User: The target is tRNA pseudouridine synthase A from the Terrabacteria group: MRHLALTVQYDGTDYRGFQSQPQGNTIQDELERALTELLQHPVKVTGAGRTDAGVHAIGQVIALRTGNPIPEENLLRALNALLGPAISAVECRQVPDQFHPCYSASGKLYSYRILNRSLPSPFIERFAWHVSEPLDVEAMRQVAVRLKGEHDFAAFASAGSSARTTVRQIWRLDVETESELIETRVAGSGFLYMMVRNIMGALVEAGRGRISADDIEKILHDLDRAAAPPPAPPQGLCLVRVEY

The starting design is a 64-residue minibinder: MIEDWTKEEKKEFAEALKEIAEVFKELGYDVLDIDEDWDNPEILYAVMDDLDYVYFEYLEDKGQ

This is the structural model for those sequences.
Amino acid sequence: MRHLALTVQYDGTDYRGFQSQPQGNTIQDELERALTELLQHPVKVTGAGRTDAGVHAIGQVIALRTGNPIPEENLLRALNALLGPAISAVECRQVPDQFHPCYSASGKLYSYRILNRSLPSPFIERFAWHVSEPLDVEAMRQVAVRLKGEHDFAAFASAGSSARTTVRQIWRLDVETESELIETRVAGSGFLYMMVRNIMGALVEAGRGRISADDIEKILHDLDRAAAPPPAPPQGLCLVRVEY
Amino acid sequence: MIEDWTKEEKKEFAEALKEIAEVFKELGYDVLDIDEDWDNPEILYAVMDDLDYVYFEYLEDKGQ
Repeated sequence: MRHLALTVQYDGTDYRGFQSQPQGNTIQDELERALTELLQHPVKVTGAGRTDAGVHAIGQVIALRTGNPIPEENLLRALNALLGPAISAVECRQVPDQFHPCYSASGKLYSYRILNRSLPSPFIERFAWHVSEPLDVEAMRQVAVRLKGEHDFAAFASAGSSARTTVRQIWRLDVETESELIETRVAGSGFLYMMVRNIMGALVEAGRGRISADDIEKILHDLDRAAAPPPAPPQGLCLVRVEY
Repeated sequence: MIEDWTKEEKKEFAEALKEIAEVFKELGYDVLDIDEDWDNPEILYAVMDDLDYVYFEYLEDKGQ
């Protein structure tokens, strides 16, 4: 029995997220359908992390078990031939029996892309948030500095819980610009439900001049979910990599 | 904190999480499992966070 990990990429636009659910139409459903057809037995995959409806991935990791002896390169080629154009498998490797794509991970890297110009772009808006008003990137960076590190992120999550379950560590929170594109990279050990999109909402509100870094620090300290800015939309968010 | 719990307390909590997970599985949601390492606090936290996510997905589906 082989234990395999695959790195998969996907355009999440038309899917209801990664993880299987009653309504169907998820990335997991499509992967399991194609793998079951390919490997000639029912296949269940385990993913490294959930991505919301409309969220993308460059480096989602899934794991599966199979007795099929197909070589890894042939598995990738055959799997990609069975997948639709929105999903691609780009790496396959054998992993130890104890490997778990979620529990074995030491961290994750996300990117969030913003198109910051007055006019929309049909070539970009599938994978970016179009923000038409000019953003003050330095104001965004000042908020990023306050959010980097270890904090209780309850104000940036959807569900309240004990302080221990809402404390998280952000190792990287970089705001970079190239032309009209703003790209934020967020890395940490684990993220709460909606946490990255809530953080991006706060950065954009700061970029709009509507909230200061001091205001964000107060929201963090007070655990004040009601005062936190609304979340950024999903199309700008991409799971870039899972660290092992 | 789960780290400070006895082995028996962790076991009881893990069984409660499994029962909740089975409810969501019967409703058609895929969830993280506690098959092994049920006394590992990091796994118990991860499953608890996962079930919280699934619960919000469930509430959103009911609101539609």

Where does it sit?

Expert: Mostly on target loops, around Q19 to Q23, R50, Y103, S158 to T165 and Y193. The binder meets them mainly with its second helix and the preceding loop. All structures and binding changes here are computed by a predictive model, not measured.

User: Binder F56, in helix 2, rests against target S158 and Y193. Does F56G improve complementarity?

Expert: No, predicted binding is unchanged. Glycine only grazes target G160 and Y193, so the ring's packing seems dispensable. The starting design remains the current lead.

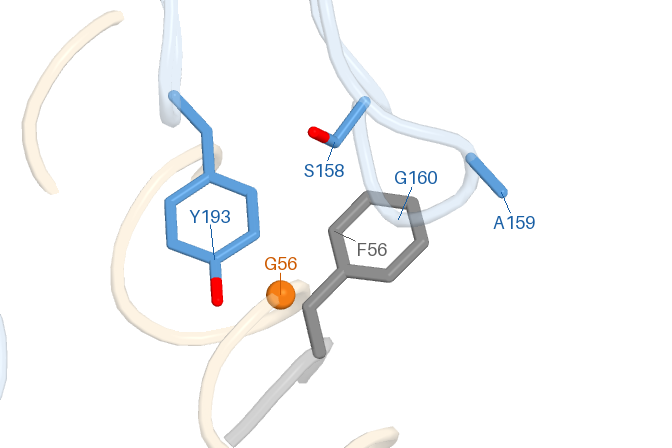
F56G near target S158 and Y193, with the old side chain gray, the new one orange and target residues blue. Only one of the repeated predictions is pictured each time, with dashes for its possible hydrogen bonds; a bond that most other predictions lack is treated as absent in the text.

User: Binder D35, in the loop, and E42, in helix 2, have no steady target contacts. Is D35P with E42K a gain or a loss?

Expert: A predicted gain, and both mutations are kept. P35 lies against target Y103, while K42 hydrogen-bonds to the backbone of Y103 and A105. Proline may stiffen the loop, and lysine suits backbone carbonyls, but either could be responsible.

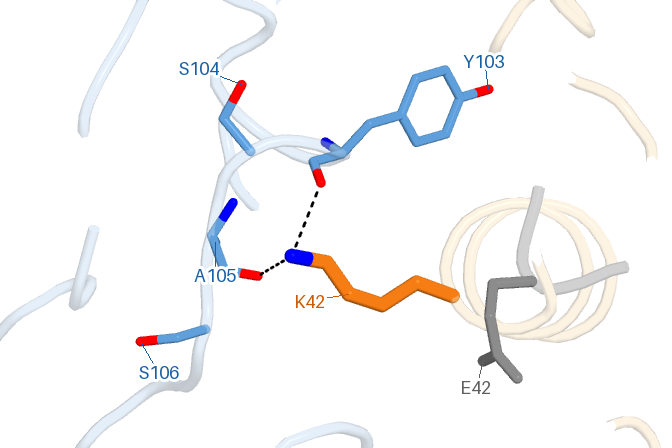
E42K beside target Y103 and A105.

User: In helix 2, binder Y53 touches target R50, D52 and Y193 and hydrogen-bonds to T51 and D52. Binder D61 pairs with target R16 and Q23. Does Y53L with D61S weaken or strengthen the grip?

Expert: Neither, the modelled grip is essentially unchanged, so the current lead stays. Leucine still meets target R50 and Y193, and serine only brushes Q23. The lost polar bonds apparently add little.

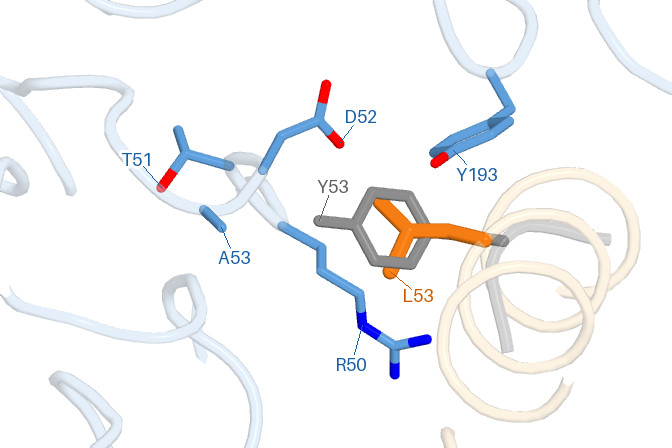
Y53L among target R50, D52 and Y193.

User: Binder V54, in helix 2, scarcely reaches target R50. Does V54A improve binding?

Expert: Yes, in the prediction, and it joins the current lead. Alanine is equally remote from R50, so contacts don't explain this. Its stronger preference for helices might.

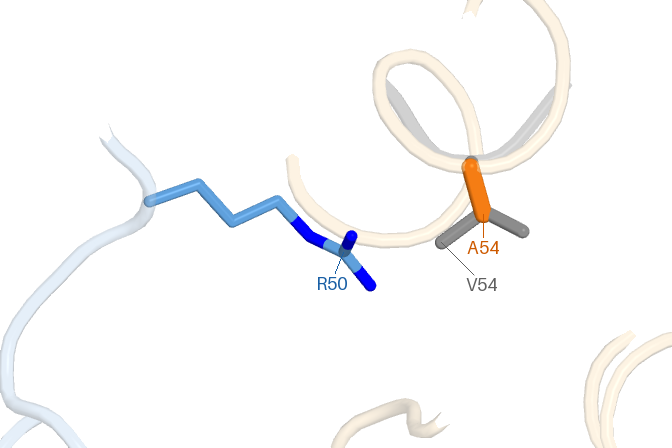
V54A near target R50.

User: Binder I43, in helix 2, leans on target Y103, and binder Y53 on target R50, D52 and Y193. Does I43Y with Y53S compromise recognition?

Expert: No, predicted recognition is unaffected, and neither is kept. Y43 still meets target Y103. S53 loses most of its contact, while binder E57 settles against target R50, perhaps compensating.

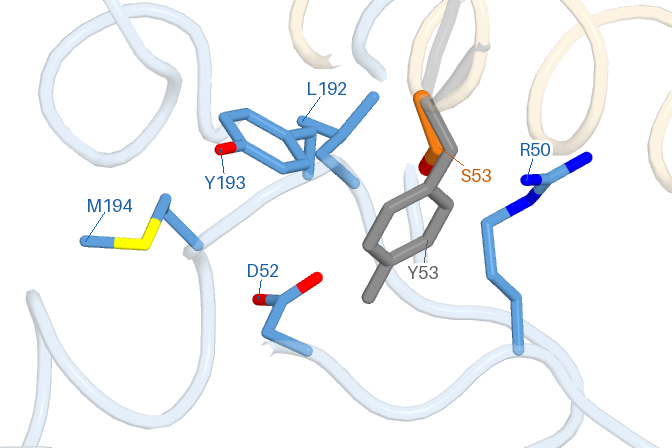
Y53S near target R50, D52 and Y193.

User: Binder M48, in helix 2, lies along target A163 to T165, and D61 still pairs with target R16 and Q23. Does M48E with D61N improve complementarity?

Expert: Yes, predicted binding improves, and both enter the current lead. E48 hydrogen-bonds to the backbone of target R164 and T165 and to the T165 side chain. N61 hydrogen-bonds to target R16, Q21 and Q23. Exposed backbone amides suit a carboxylate, which methionine cannot offer, though the asparagine may share the credit.

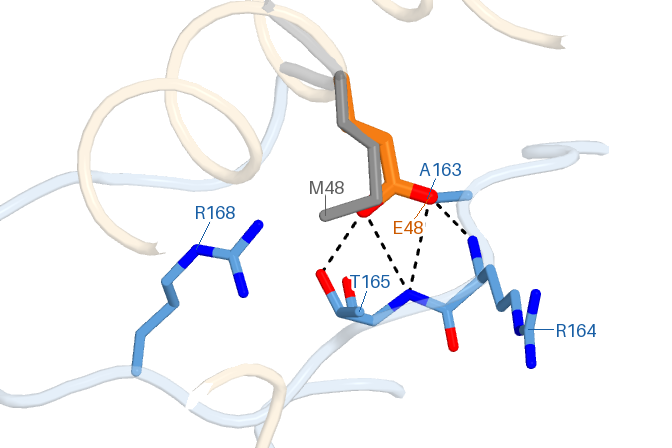
M48E beside target A163, R164 and T165.

User: Binder D52, in helix 2, hydrogen-bonds to target S161. Is D52E a gain or a loss?

Expert: Seemingly a wash in the model, and it is dropped. Glutamate retains that bond and reaches target A163, while binder N61 loses its bond to target R16. Either acid appears to fit.

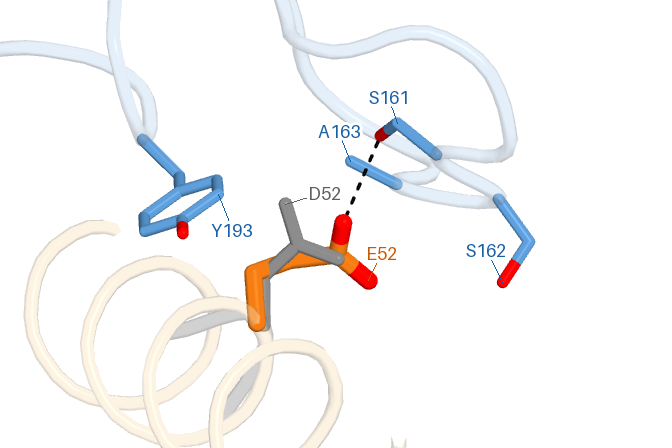
D52E beside target S161 and A163.

User: Binder loop residue D30 bonds to target Q19, S20, Q28, K44 and R50, but sits near the like-charged E32. Binder Y45, in helix 2, touches target T165. Does D30F with Y45M weaken or strengthen the grip?

Expert: Neither, by the prediction, so the current lead stands. F30 keeps the backbone bond to target S20 and covers Q19, Q28 and T46, while M45 meets T165 and R168. New packing and relief from repulsion may offset the lost polar bonds.

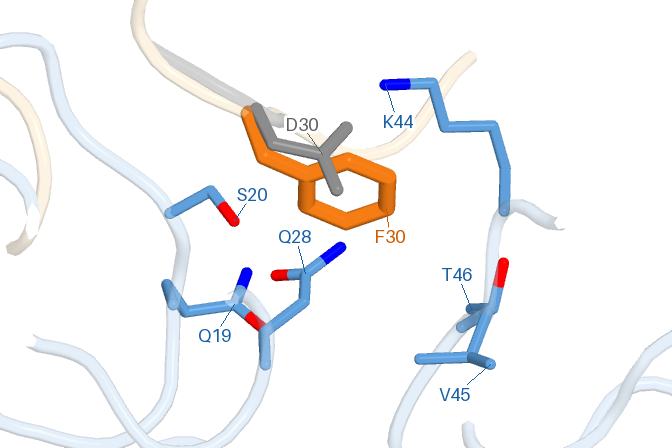
D30F among target Q19, S20, Q28 and T46.

User: M1, at the binder's tip, touches target V167. Does M1N improve binding?

Expert: No, it's predicted to be roughly neutral and is left out. Asparagine only skims target E150 and V167. This chain end probably contributes little.

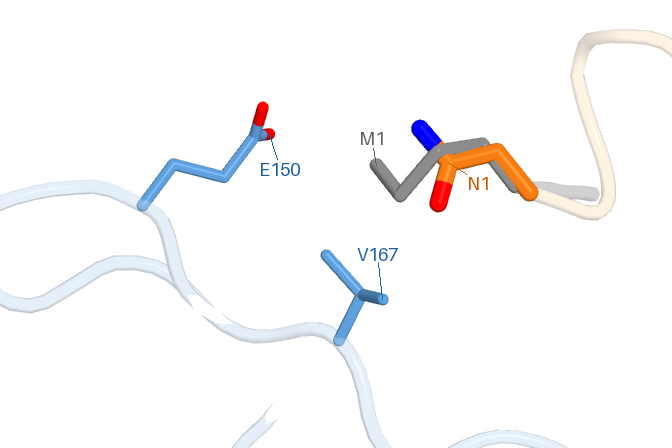
M1N near target E150 and V167.

User: Binder E48 hydrogen-bonds to target R164 and T165, and binder N61 to target R16, Q21 and Q23. Does E48W with N61T compromise recognition?

Expert: Yes, predicted recognition suffers badly, and both are rejected. W48 touches only target S162 and T61 only Q23, without hydrogen bonds. Binder I2 and W5 also leave target T165. Since serine was tolerated at 61, the bulky tryptophan is the likelier cause.

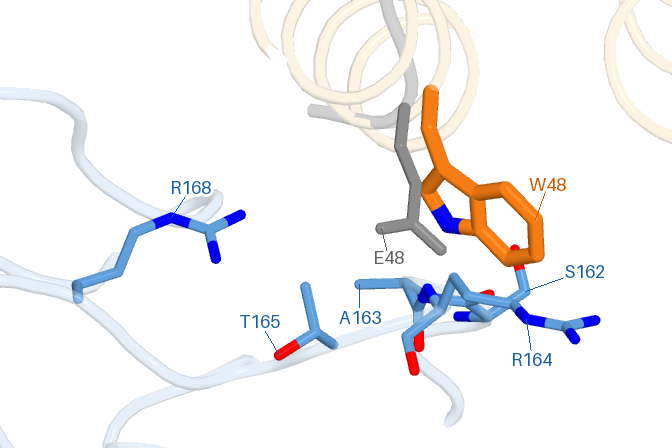
E48W near target S162, R164 and T165.

User: Binder loop residue Y29 lies against target Q21 and P22, and binder Y53 contacts target R50 to D52 and Y193. Does Y29R with Y53K improve complementarity?

Expert: No, predicted binding worsens sharply, so the current lead holds. R29 keeps only target P22, and neighbouring binder D30 loses its bonds to target S20 and Q28. K53 still meets target R50 and Y193. Leucine and serine were tolerated at 53, so I suspect the disturbed loop, a positive charge beside R50, or both.

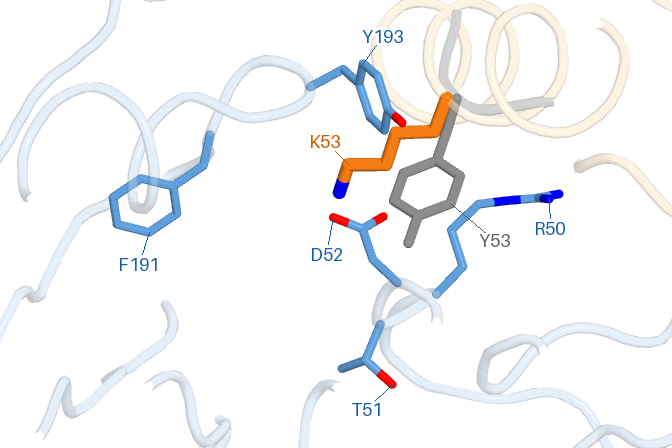
Y53K among target R50, D52 and Y193.

User: Binder E48 bonds to target R164 and T165, and binder D52 to target S161. Is E48K with D52L a gain or a loss?

Expert: A predicted loss, and neither is kept. K48 still bonds to target T165, but loses the backbone bonds and brings positive charge near R168. L52 rests on target G160 and S161 without a hydrogen bond. Repulsion and lost bonds could both contribute.

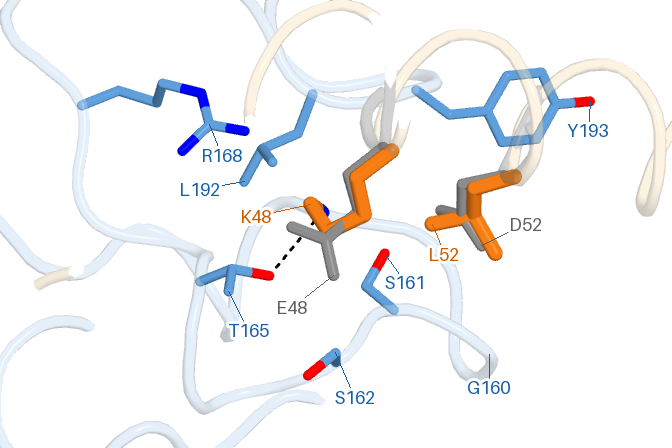
E48K and D52L near target S161, T165 and R168.

User: Binder loop residue V31 lightly contacts target Q19 and R50, and A46, in helix 2, sits against target Y103. Does V31M with A46W weaken or strengthen the grip?

Expert: It greatly weakens the modelled grip, and the mutant is discarded. M31 hardly reaches target R50, while W46 spreads over C102, Y103, K108, S189 and G190. Despite those extra contacts, tryptophan may crowd a spot sized for alanine, although the methionine cannot be cleared.

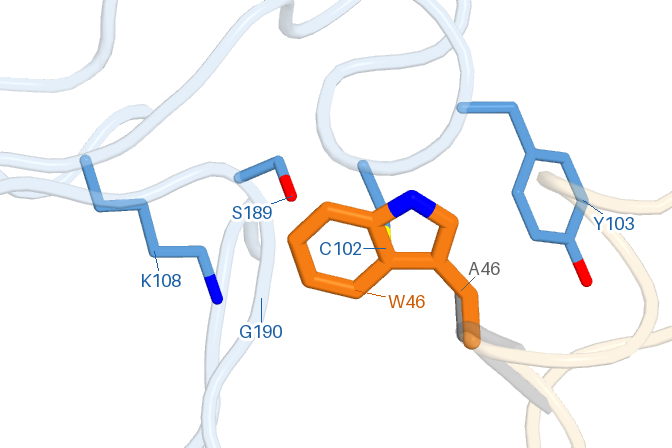
A46W among target C102, Y103, K108 and S189.

User: Binder P35, in the loop, rests on target Y103. Does P35V improve binding?

Expert: No, predicted binding is far worse, so proline stays. The model cannot place this mutant reliably, leaving no contacts to interpret. Aspartate was workable here at the start, so branched valine may distort the loop beyond simply removing proline's rigidity.

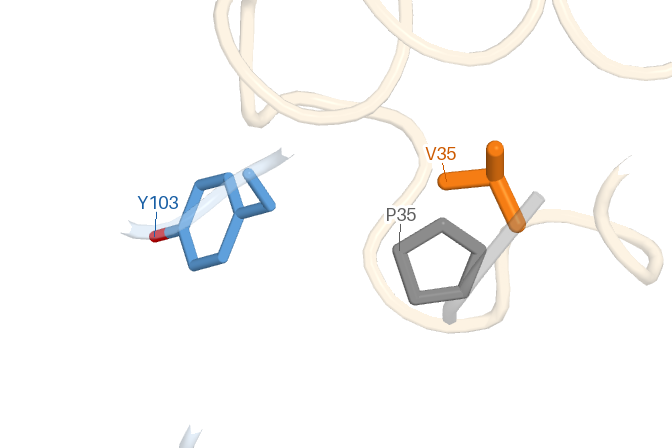
P35V and target Y103.

User: Binder loop residue L32 nestles against target C102 and Y103, and Y55, in helix 2, grazes target G160. Does L32Y with Y55L compromise recognition?

Expert: Yes, predicted recognition declines, and both are dropped. Y32 adds target T46, H100 and a hydrogen bond to the G47 backbone, while L55 just brushes S162. The contacts don't explain the loss; the larger ring may fit awkwardly, or Y55 may support the binder's fold.

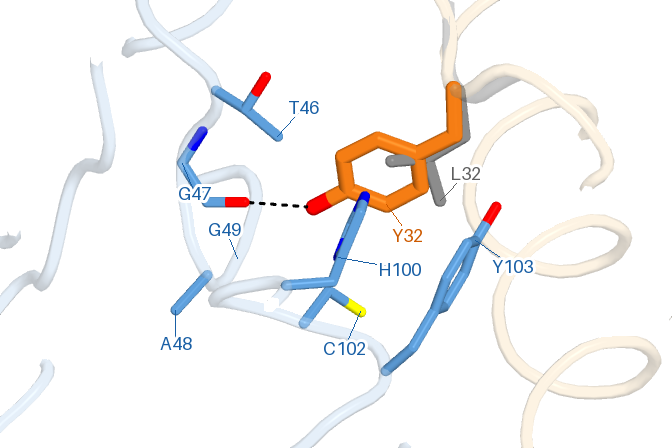
L32Y among target T46, G47, H100 and Y103.

User: Which design is best overall?

Expert: The one carrying D35P, E42K, M48E, V54A and D61N, with a confidently modelled interface and far better predicted binding than the start: MIEDWTKEEKKEFAEALKEIAEVFKELGYDVLDIPEDWDNPKILYAVEDDLDYAYFEYLENKGQ

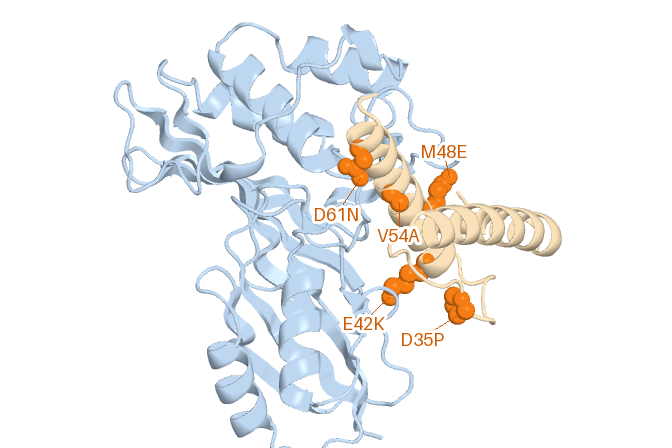
The final complex, with the target pale blue, the binder pale orange and side chains that differ from the start as orange spheres.

User: What does this target want from a binder?

Expert: The predictions favor compact side chains around target Y103, supplied by binder L32, P35 and A46, with K42 reaching the adjacent backbone. They favor glutamate at binder 48 for target R164 and T165, and acids at binder 49, 50 and 52 facing target R168, R50 and S161. Binder Y29 and N61 suit the target's Q21 to Q23 stretch, and alanine suits binder 54. Several of these preferences rest on paired mutations or modelled contacts alone.

Binder positions 1, 30, 43, 45 and 56 appear tolerant, as does 53 for uncharged residues. The predictions argue against valine at 35 and, less certainly, large rings at 32, 46 and 48 or positive charges at 29, 48 and 53.